Editing a minibinder against an ester cyclase

The target is an ester cyclase from Bacteroidota.

Target sequence: MMTTEQSKRLMQEYFQAISQDKSEATIDKYIADPELKGHIILFEASLPNYQVIPKDMIVEGNKVALRGTVEAEHKGELFGIAPTGRKVSFDLFVIYELGSNKIVNHWMQADTVALMQQIGSSPVAATAH

Starting binder sequence: MIPPELRAKLEDLRAAIEAGDSEAKFIKLAKAVTYMLHRGYTVAEAKRIVGEWGVDFESETGRKNFRLLVSLMLPIAEYRNAQ

This is the structural model for those sequences.
Amino acid sequence: MMTTEQSKRLMQEYFQAISQDKSEATIDKYIADPELKGHIILFEASLPNYQVIPKDMIVEGNKVALRGTVEAEHKGELFGIAPTGRKVSFDLFVIYELGSNKIVNHWMQADTVALMQQIGSSPVAATAH
Amino acid sequence: MIPPELRAKLEDLRAAIEAGDSEAKFIKLAKAVTYMLHRGYTVAEAKRIVGEWGVDFESETGRKNFRLLVSLMLPIAEYRNAQ
């Protein structure tokens, strides 16, 4: 089982690496959890070059709890919503489970209400559709 | 009974499940659930349908993946459907 210091170092390296490059090689280096890989692929397609900015990181053993902010531009289709070109910033909470120097599991919640408010139009435009 | 566009997405999902391709399964599940929620299906209906097409809700992974996708998509679908 990874120690607290090993887990902290891995996640710091991961966030640095993935902020620069979301290629398959980088993803595979840090992630064994296939659902997390799929998640990254989906969000990268909708929010090209999105950034996860760590705000708080609590680490105990092989578990890492992150409070972060996602910053991006809405330049791809996002869950059926055509690209708006708007800049977005919304909160993200994730618990990561680590093993063998990789992320092996995750539990995530994103503030999708905030995201929708930022890419949506005024209340009048929202009710017009 | 199942619209052709939804059937195509469910066929892709079933193929990914049968292939044992967990990454493709997650992506194909996301596409099917998104379609259903945007067309006004309830969460319960969406769960039942993907279960009939191979998603294993007896496993923690199957329950986790569906819940995660619903949590991400439902607010967006409800916003869109309220127009």
């Amino acid at each position: 089982m990874m120690t607290t210091e090993q887990s902290k170092r891995l996640m710091q390296e991961y966030f640095q690496a993935i902020s620069q490059d979301k290629s398959e090689a980088t993803i595979d280096k840090y992630i064994a959890d296939p659902e997390l890989k799929g998640h990254i692929i989906l969000f990268e397609a909708s929010l090209p070059n999105y950034q996860v900015i760590p705000k708080d990181m609590i680490v105990e053993g092989n578990k890492v709890a992150l409070r972060g902010t996602v910053e991006a531009e809405h330049k791809g289709e996002l869950f059926g919503i055509a690209p708006t070109g708007r800049k977005v910033s919304f909160d993200l909470f994730v618990i990561y489970e680590l093993g063998s120097n990789k992320i092996v599991n995750h539990w995530m919640q994103a503030d999708t209400v905030a995201l929708m408010q930022q890419i949506g139009s005024s209340p009048v435009a929202a009710t017009a559709h | 009974m199942i619209p052709p566009e939804l059937r195509a997405k469910l066929e892709d999902l079933r193929a990914a499940i049968e292939a044992g391709d967990s990454e493709a399964k997650f992506i194909k599940l996301a596409k099917a659930v998104t379609y259903m929620l945007h067309r006004g299906y309830t969460v319960a209906e969406a769960k039942r349908i993907v279960g009939e097409w191979g998603v294993d809700f007896e496993s923690e992974t199957g329950r986790k993946n569906f819940r995660l996708l619903v949590s991400l998509m439902l607010p967006i679908a409800e916003y869109r459907n309220a127009q």

All structures and outcomes here are computed predictions, with nothing measured in a laboratory.

1. What do S71T and I76V, both in helix 4, do to the starting binder? Prediction: The pair is computed to be unfavorable. Binder S71 only grazes target Q109 and T112, whereas I76 rests against target F79, I81 and M116. The variant has no reliable pose, and neither edit can be blamed alone. The start remains the working design.

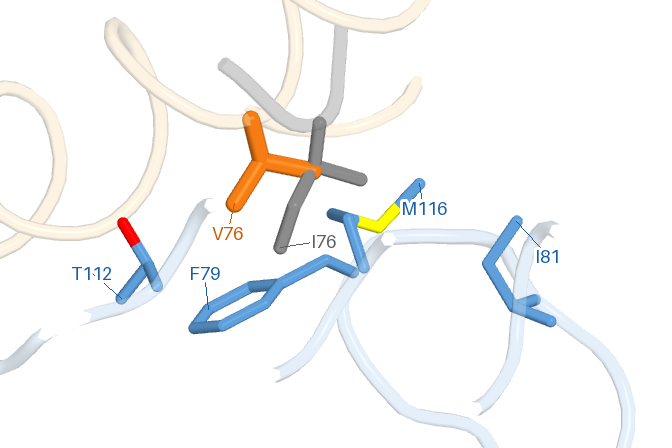
Binder I76V near target F79, I81, T112 and M116, with the old side chain gray, the new one orange and target residues blue. Each close-up shows one of several predicted models, with close polar atoms joined by dashes; only those that persist from model to model count as bonds in the text.

2. How does F26N, in binder helix 2, fare? Prediction: It is predicted to be damaging. The phenylalanine lies across target E35, G38, H39 and L42, and with asparagine the binder cannot be placed with confidence. A small polar amide probably cannot replace a broad ring over the exposed surface around a glycine.

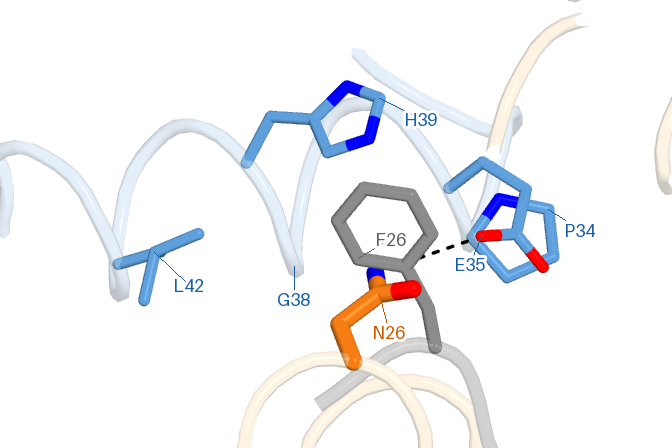
Binder F26N beside target E35, G38, H39 and L42.

3. What follows from L68F in binder helix 4? Prediction: The edit is predicted to be tolerated, but is not kept. Leucine contacts target M108; phenylalanine also reaches target H39, and binder T61 now meets target E35. The added contact brings no clear benefit.

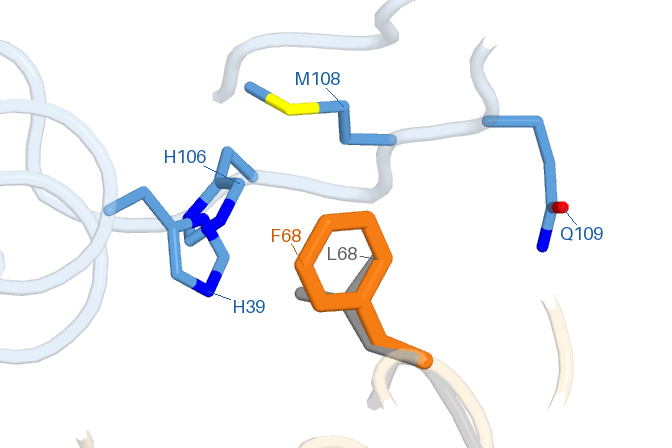
Binder L68F with target H39, H106, M108 and Q109.

4. What if F26D in binder helix 2 accompanies Y79F in helix 4? Prediction: This design is computed to be unfavorable. Binder F26 originally covers target E35, G38, H39 and L42, while Y79 touches target M116; the new arrangement is uncertain. Losing the ring at position 26 is a plausible cause, given design 2, though Y79F may contribute.

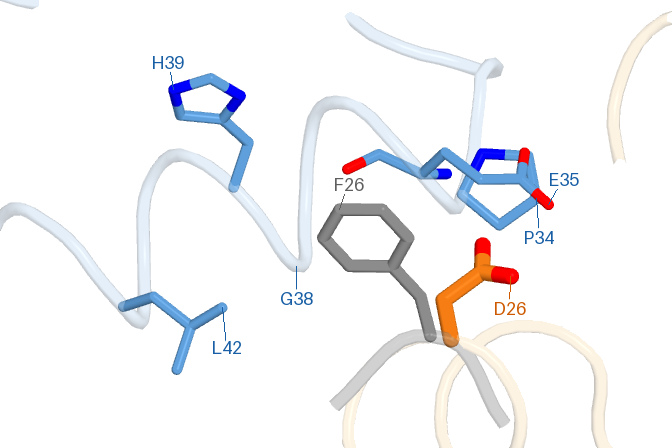
Binder F26D, overlaid on the earlier pose, with target E35, G38, H39 and L42.

5. Does R80V, late in binder helix 4, make a difference? Prediction: It is computed to be neutral and is set aside. Arginine brushes target G80, I81 and H129, and valine brushes only I81. Such a marginal contact seems to depend little on charge or length.

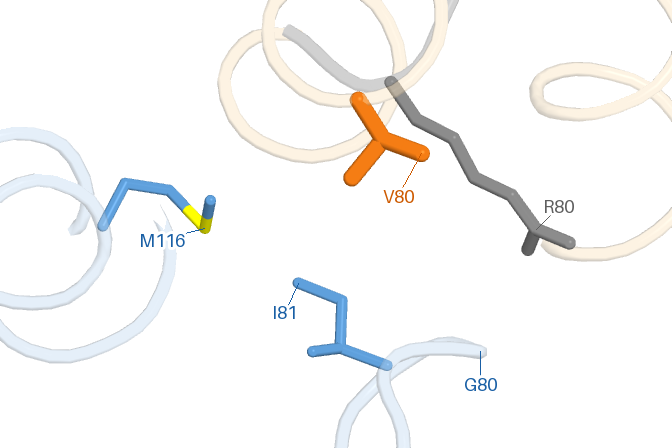
Binder R80V near target G80, I81 and M116.

6. How does the binder respond to L72V with I76R in helix 4? Prediction: Together they are predicted to be damaging. Binder L72 sits against target F43, F79 and M108, and I76 against target F79, I81 and M116. No dependable pose emerges afterward. Shortening one side chain and charging the other could each disturb this hydrophobic patch.

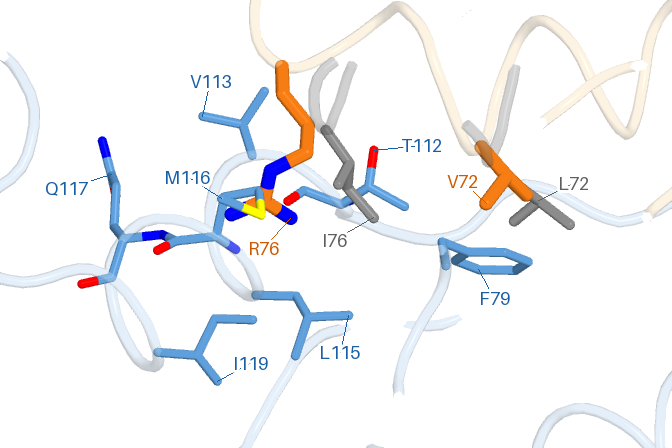
Binder L72V and I76R, overlaid on the earlier pose, near target F79, T112, V113 and M116.

7. What is the effect of N65E in binder helix 4? Prediction: It is predicted to be tolerated, leaving the working design unchanged. Asparagine hydrogen-bonds to target E35; glutamate still touches it but brings like charges together. Elsewhere, binder E23 gains a salt bridge to target K37 while approaching the negative target D28, so gains and costs may cancel.

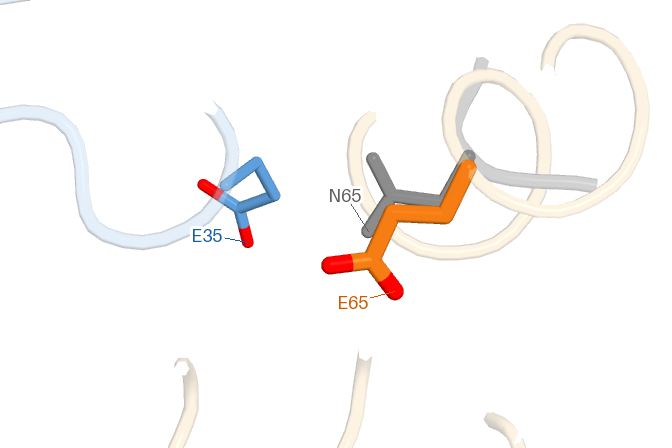
Binder N65E next to target E35.

8. What does L68A do in binder helix 4? Prediction: The edit is predicted to be advantageous and enters the working design. Alanine gives up leucine's contact with target M108 and has no consistent partner. However, binder P75 now meets target T112 and V113, and binder Y79 reaches target I81. Less bulk may let the later part of the helix settle against the target.

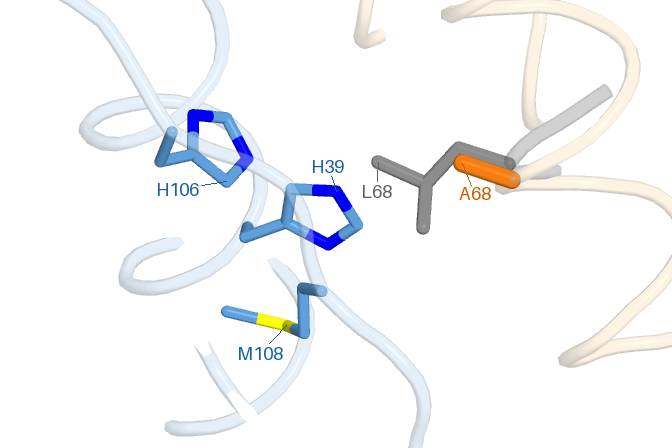
Binder L68A with target H39, H106 and M108.

9. How does E23R, in binder helix 2, compare with the working design? Prediction: It is computed to be unfavorable. Glutamate lies against target K37 and I41, whereas the arginine variant has no trustworthy placement. Repulsion from the positive target K37 is a reasonable inference.

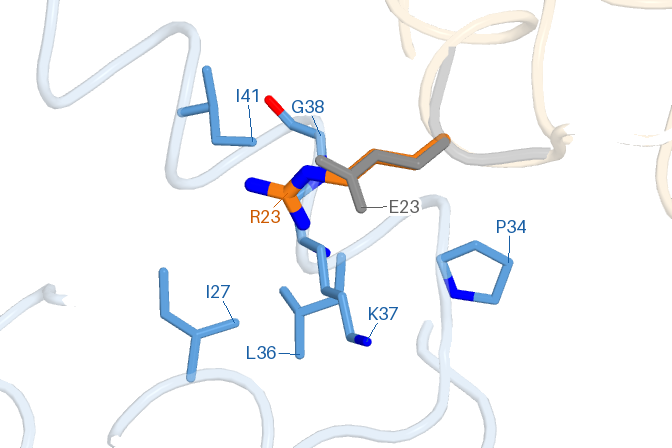
Binder E23R, overlaid on the earlier pose, near target P34, K37, G38 and I41.

10. What happens with S71F in binder helix 4? Prediction: This edit is predicted to be severely damaging. Serine hydrogen-bonds to target Q109, and with phenylalanine the pose becomes uncertain. The ring cannot supply that bond and is probably too large for the space.

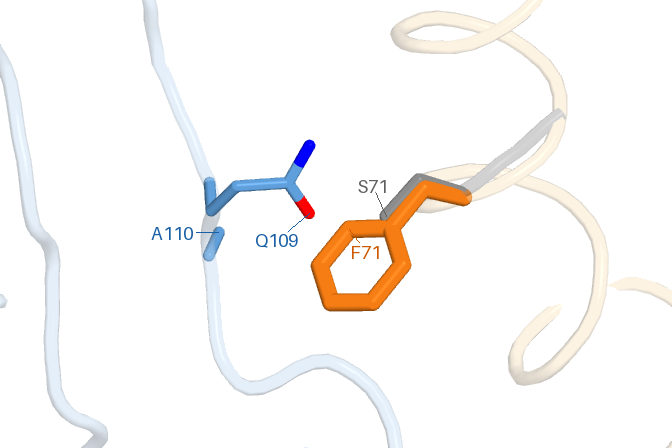
Binder S71F, overlaid on the earlier pose, beside target Q109 and A110.

11. What comes of pairing N65E with M73A in binder helix 4? Prediction: The pair is computed to be favorable, and both edits are carried forward. Binder position 65 trades its hydrogen bond to target E35 for a like-charge contact, and position 73 withdraws to just graze target F79. Binder K64 gains a salt bridge to target E35, and L72 picks up target F79. Hydrogen bonds from binder K64, S71 and the L72 backbone to target N105, Q109 and T112, respectively, disappear. N65E alone is neutral in design 7, but the background differs, so the credit cannot be assigned.

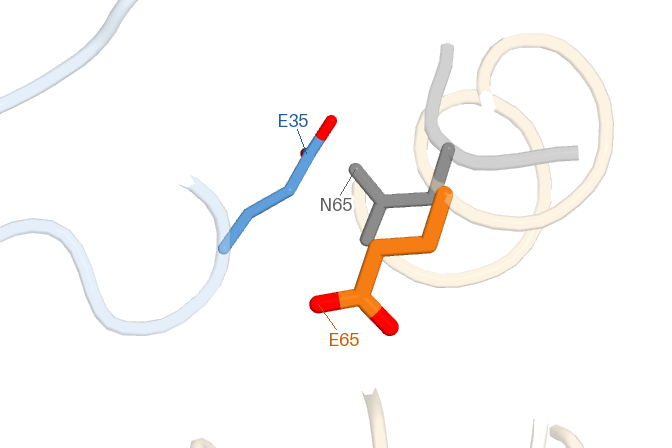
Binder N65E alongside target E35.

12. How do K64F and R80K, both in binder helix 4, fare together? Prediction: They are computed to be strongly unfavorable. Binder K64 forms a salt bridge with target E35, hydrogen-bonds to the target H106 backbone and leans on target W107; binder R80 touches target I81. The variant cannot be reliably positioned. Phenylalanine can make neither of lysine's polar interactions, which may explain the loss.

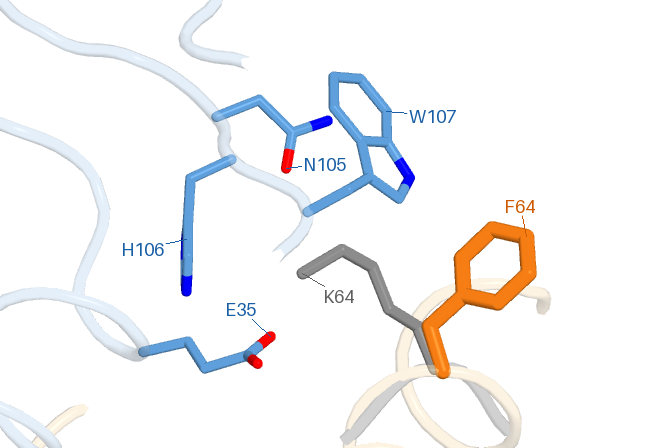
Binder K64F, overlaid on the earlier pose, with target E35, N105, H106 and W107.

13. Does L69V in binder helix 4 change the outcome? Prediction: It is predicted to be highly advantageous and joins the working design. Leucine only skims target F79, and valine skims target L42 and F79, but the binder shifts. Binder F26 gains target I41, A30 meets target F79, and K31 forms a salt bridge with target E77. Binder S22, E23 and F26 leave target P34, K37 and E35, respectively. Valine's own contacts do not explain the gain, which may come from the repositioning of helix 2.

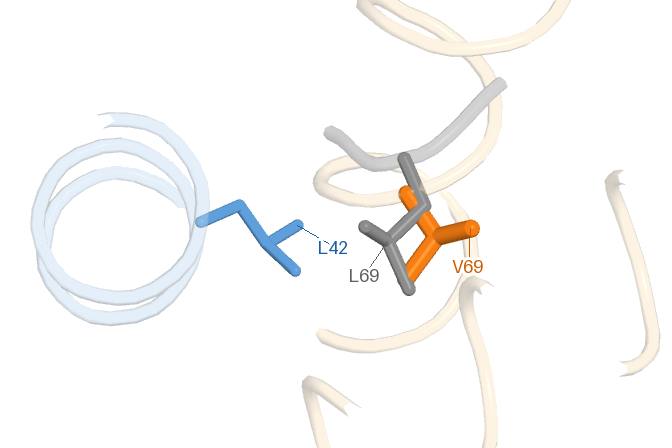
Binder L69V near target L42, with the old binder overlaid on the new pose.

14. What does R80K do alone in binder helix 4? Prediction: It is predicted to be tolerated, and arginine stays. Both long, positive side chains rest on target I81. This points toward K64F as the problem in design 12, although the pose has since changed.

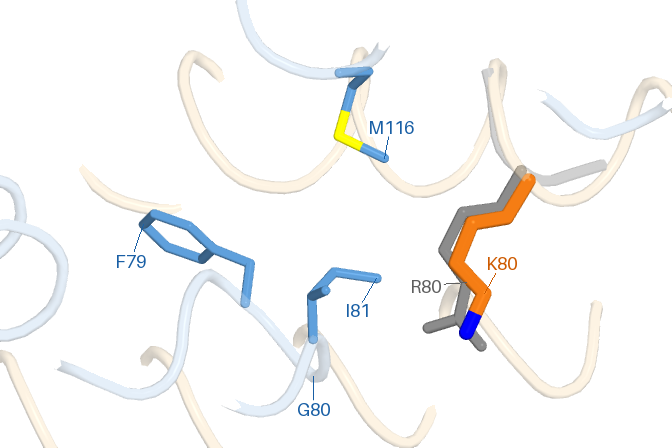
Binder R80K with target F79, G80, I81 and M116.

15. What results from T61W plus R67Q in binder helix 4? Prediction: The combination is computed to be very unfavorable. Binder T61 touches target P34, whereas tryptophan contacts and hydrogen-bonds to target E35. Binder R67 has a salt bridge to that glutamate, but glutamine finds no lasting partner. The binder shifts, gaining contacts at target H39, L42 and G80 but losing those that binder F26, A30 and K31 acquire in design 13. Either edit could drive the move.

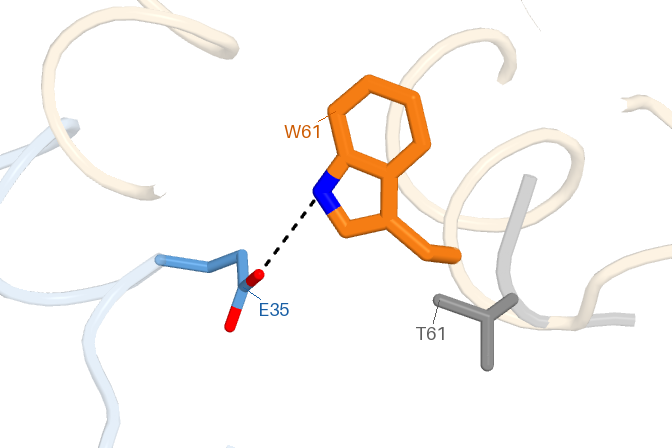
Binder T61W beside target E35, with the old binder overlaid on the new pose.

16. How does I76V fare by itself in binder helix 4? Prediction: The edit is computed to be neutral and is not adopted. Valine keeps target F79 and M116 but loses target L78, while binder H38 gains a hydrogen bond to the target F79 backbone. A smaller hydrophobic side chain appears sufficient in this pose.

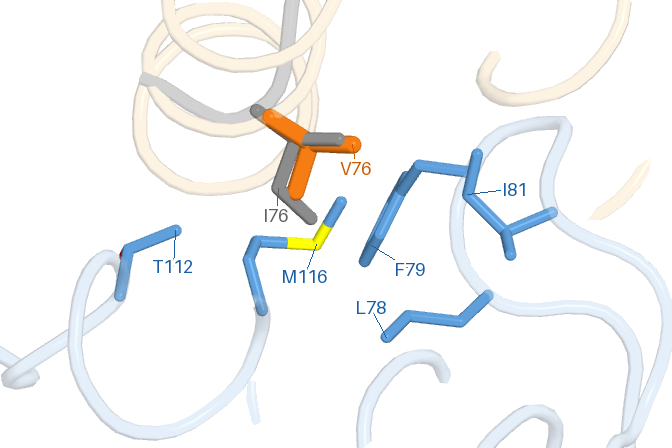
Binder I76V among target L78, F79, I81 and M116.

17. What is the effect of E65S in binder helix 4? Prediction: It is predicted to be strongly damaging. Glutamate hardly touches target P34, while serine hydrogen-bonds to target E35. The binder shifts and regains the contacts given up in design 13, but its F26 leaves target I41 and L42, and its A30 leaves target F79. The new bond may stabilize a poorer arrangement.

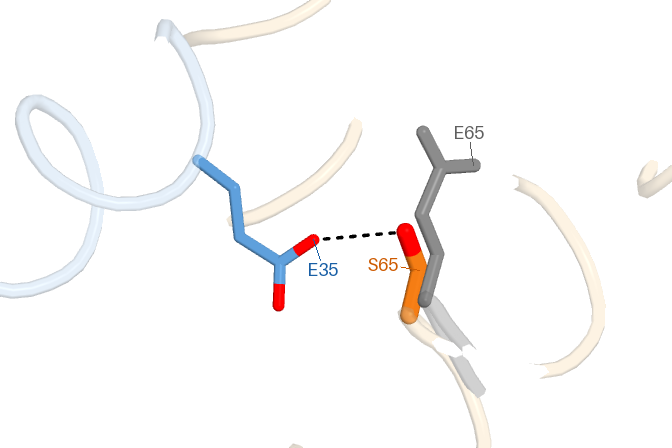
Binder E65S near target E35, with the old binder overlaid on the new pose.

18. What does P75T do in binder helix 4? Prediction: This design is computed to be highly unfavorable. Proline sits against target T112, and the threonine variant yields no convincing pose. Proline often bends a helix, so it may supply a shape that fits the target.

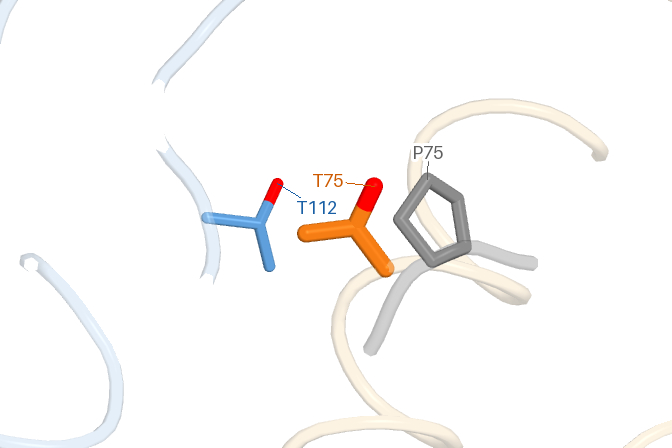
Binder P75T, overlaid on the earlier pose, beside target T112.

The best design overall is design 13, which carries N65E, L68A, L69V and M73A and is computed to be far more favorable than the start.

Final binder sequence: MIPPELRAKLEDLRAAIEAGDSEAKFIKLAKAVTYMLHRGYTVAEAKRIVGEWGVDFESETGRKEFRAVVSLALPIAEYRNAQ

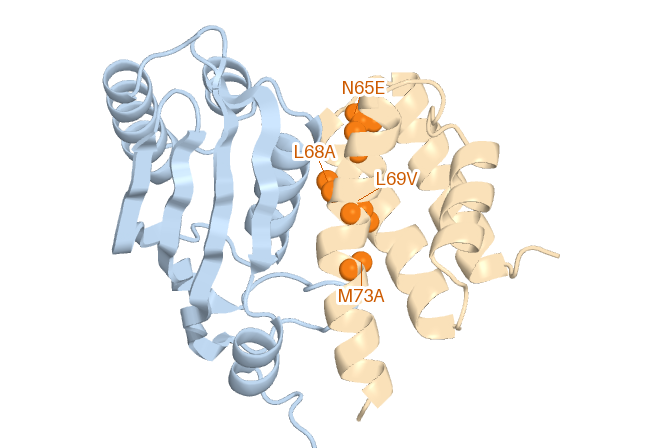
The final complex, with the target pale blue, the binder pale orange and side chains that differ from the start as orange spheres.

The predictions favor a hydrophobic interface carried by binder helices 2 and 4. An aromatic F26 covers target K37, G38, I41 and L42. Binder L72 meets target H39, L42, F43 and F79, while isoleucine or valine at binder position 76 meets target F79 and M116. Nearby, the binder does best with alanine at 68, valine at 69 and proline at 75; alanine at 73 is supported only together with N65E.

Around that core, the predictions favor a small polar S71 bonded to target H39, and positive binder residues facing acidic ones: K31 with target E77, K64 with target D33, and R67 with target E35. Glutamate is preferred to serine at binder position 65, while position 80 appears permissive. The binder edits to avoid are a small polar residue at 26, arginine at 23, a bulky ring at 71, threonine at 75 and, on the less certain evidence of paired edits, removal of the positive charge at 64 or 67.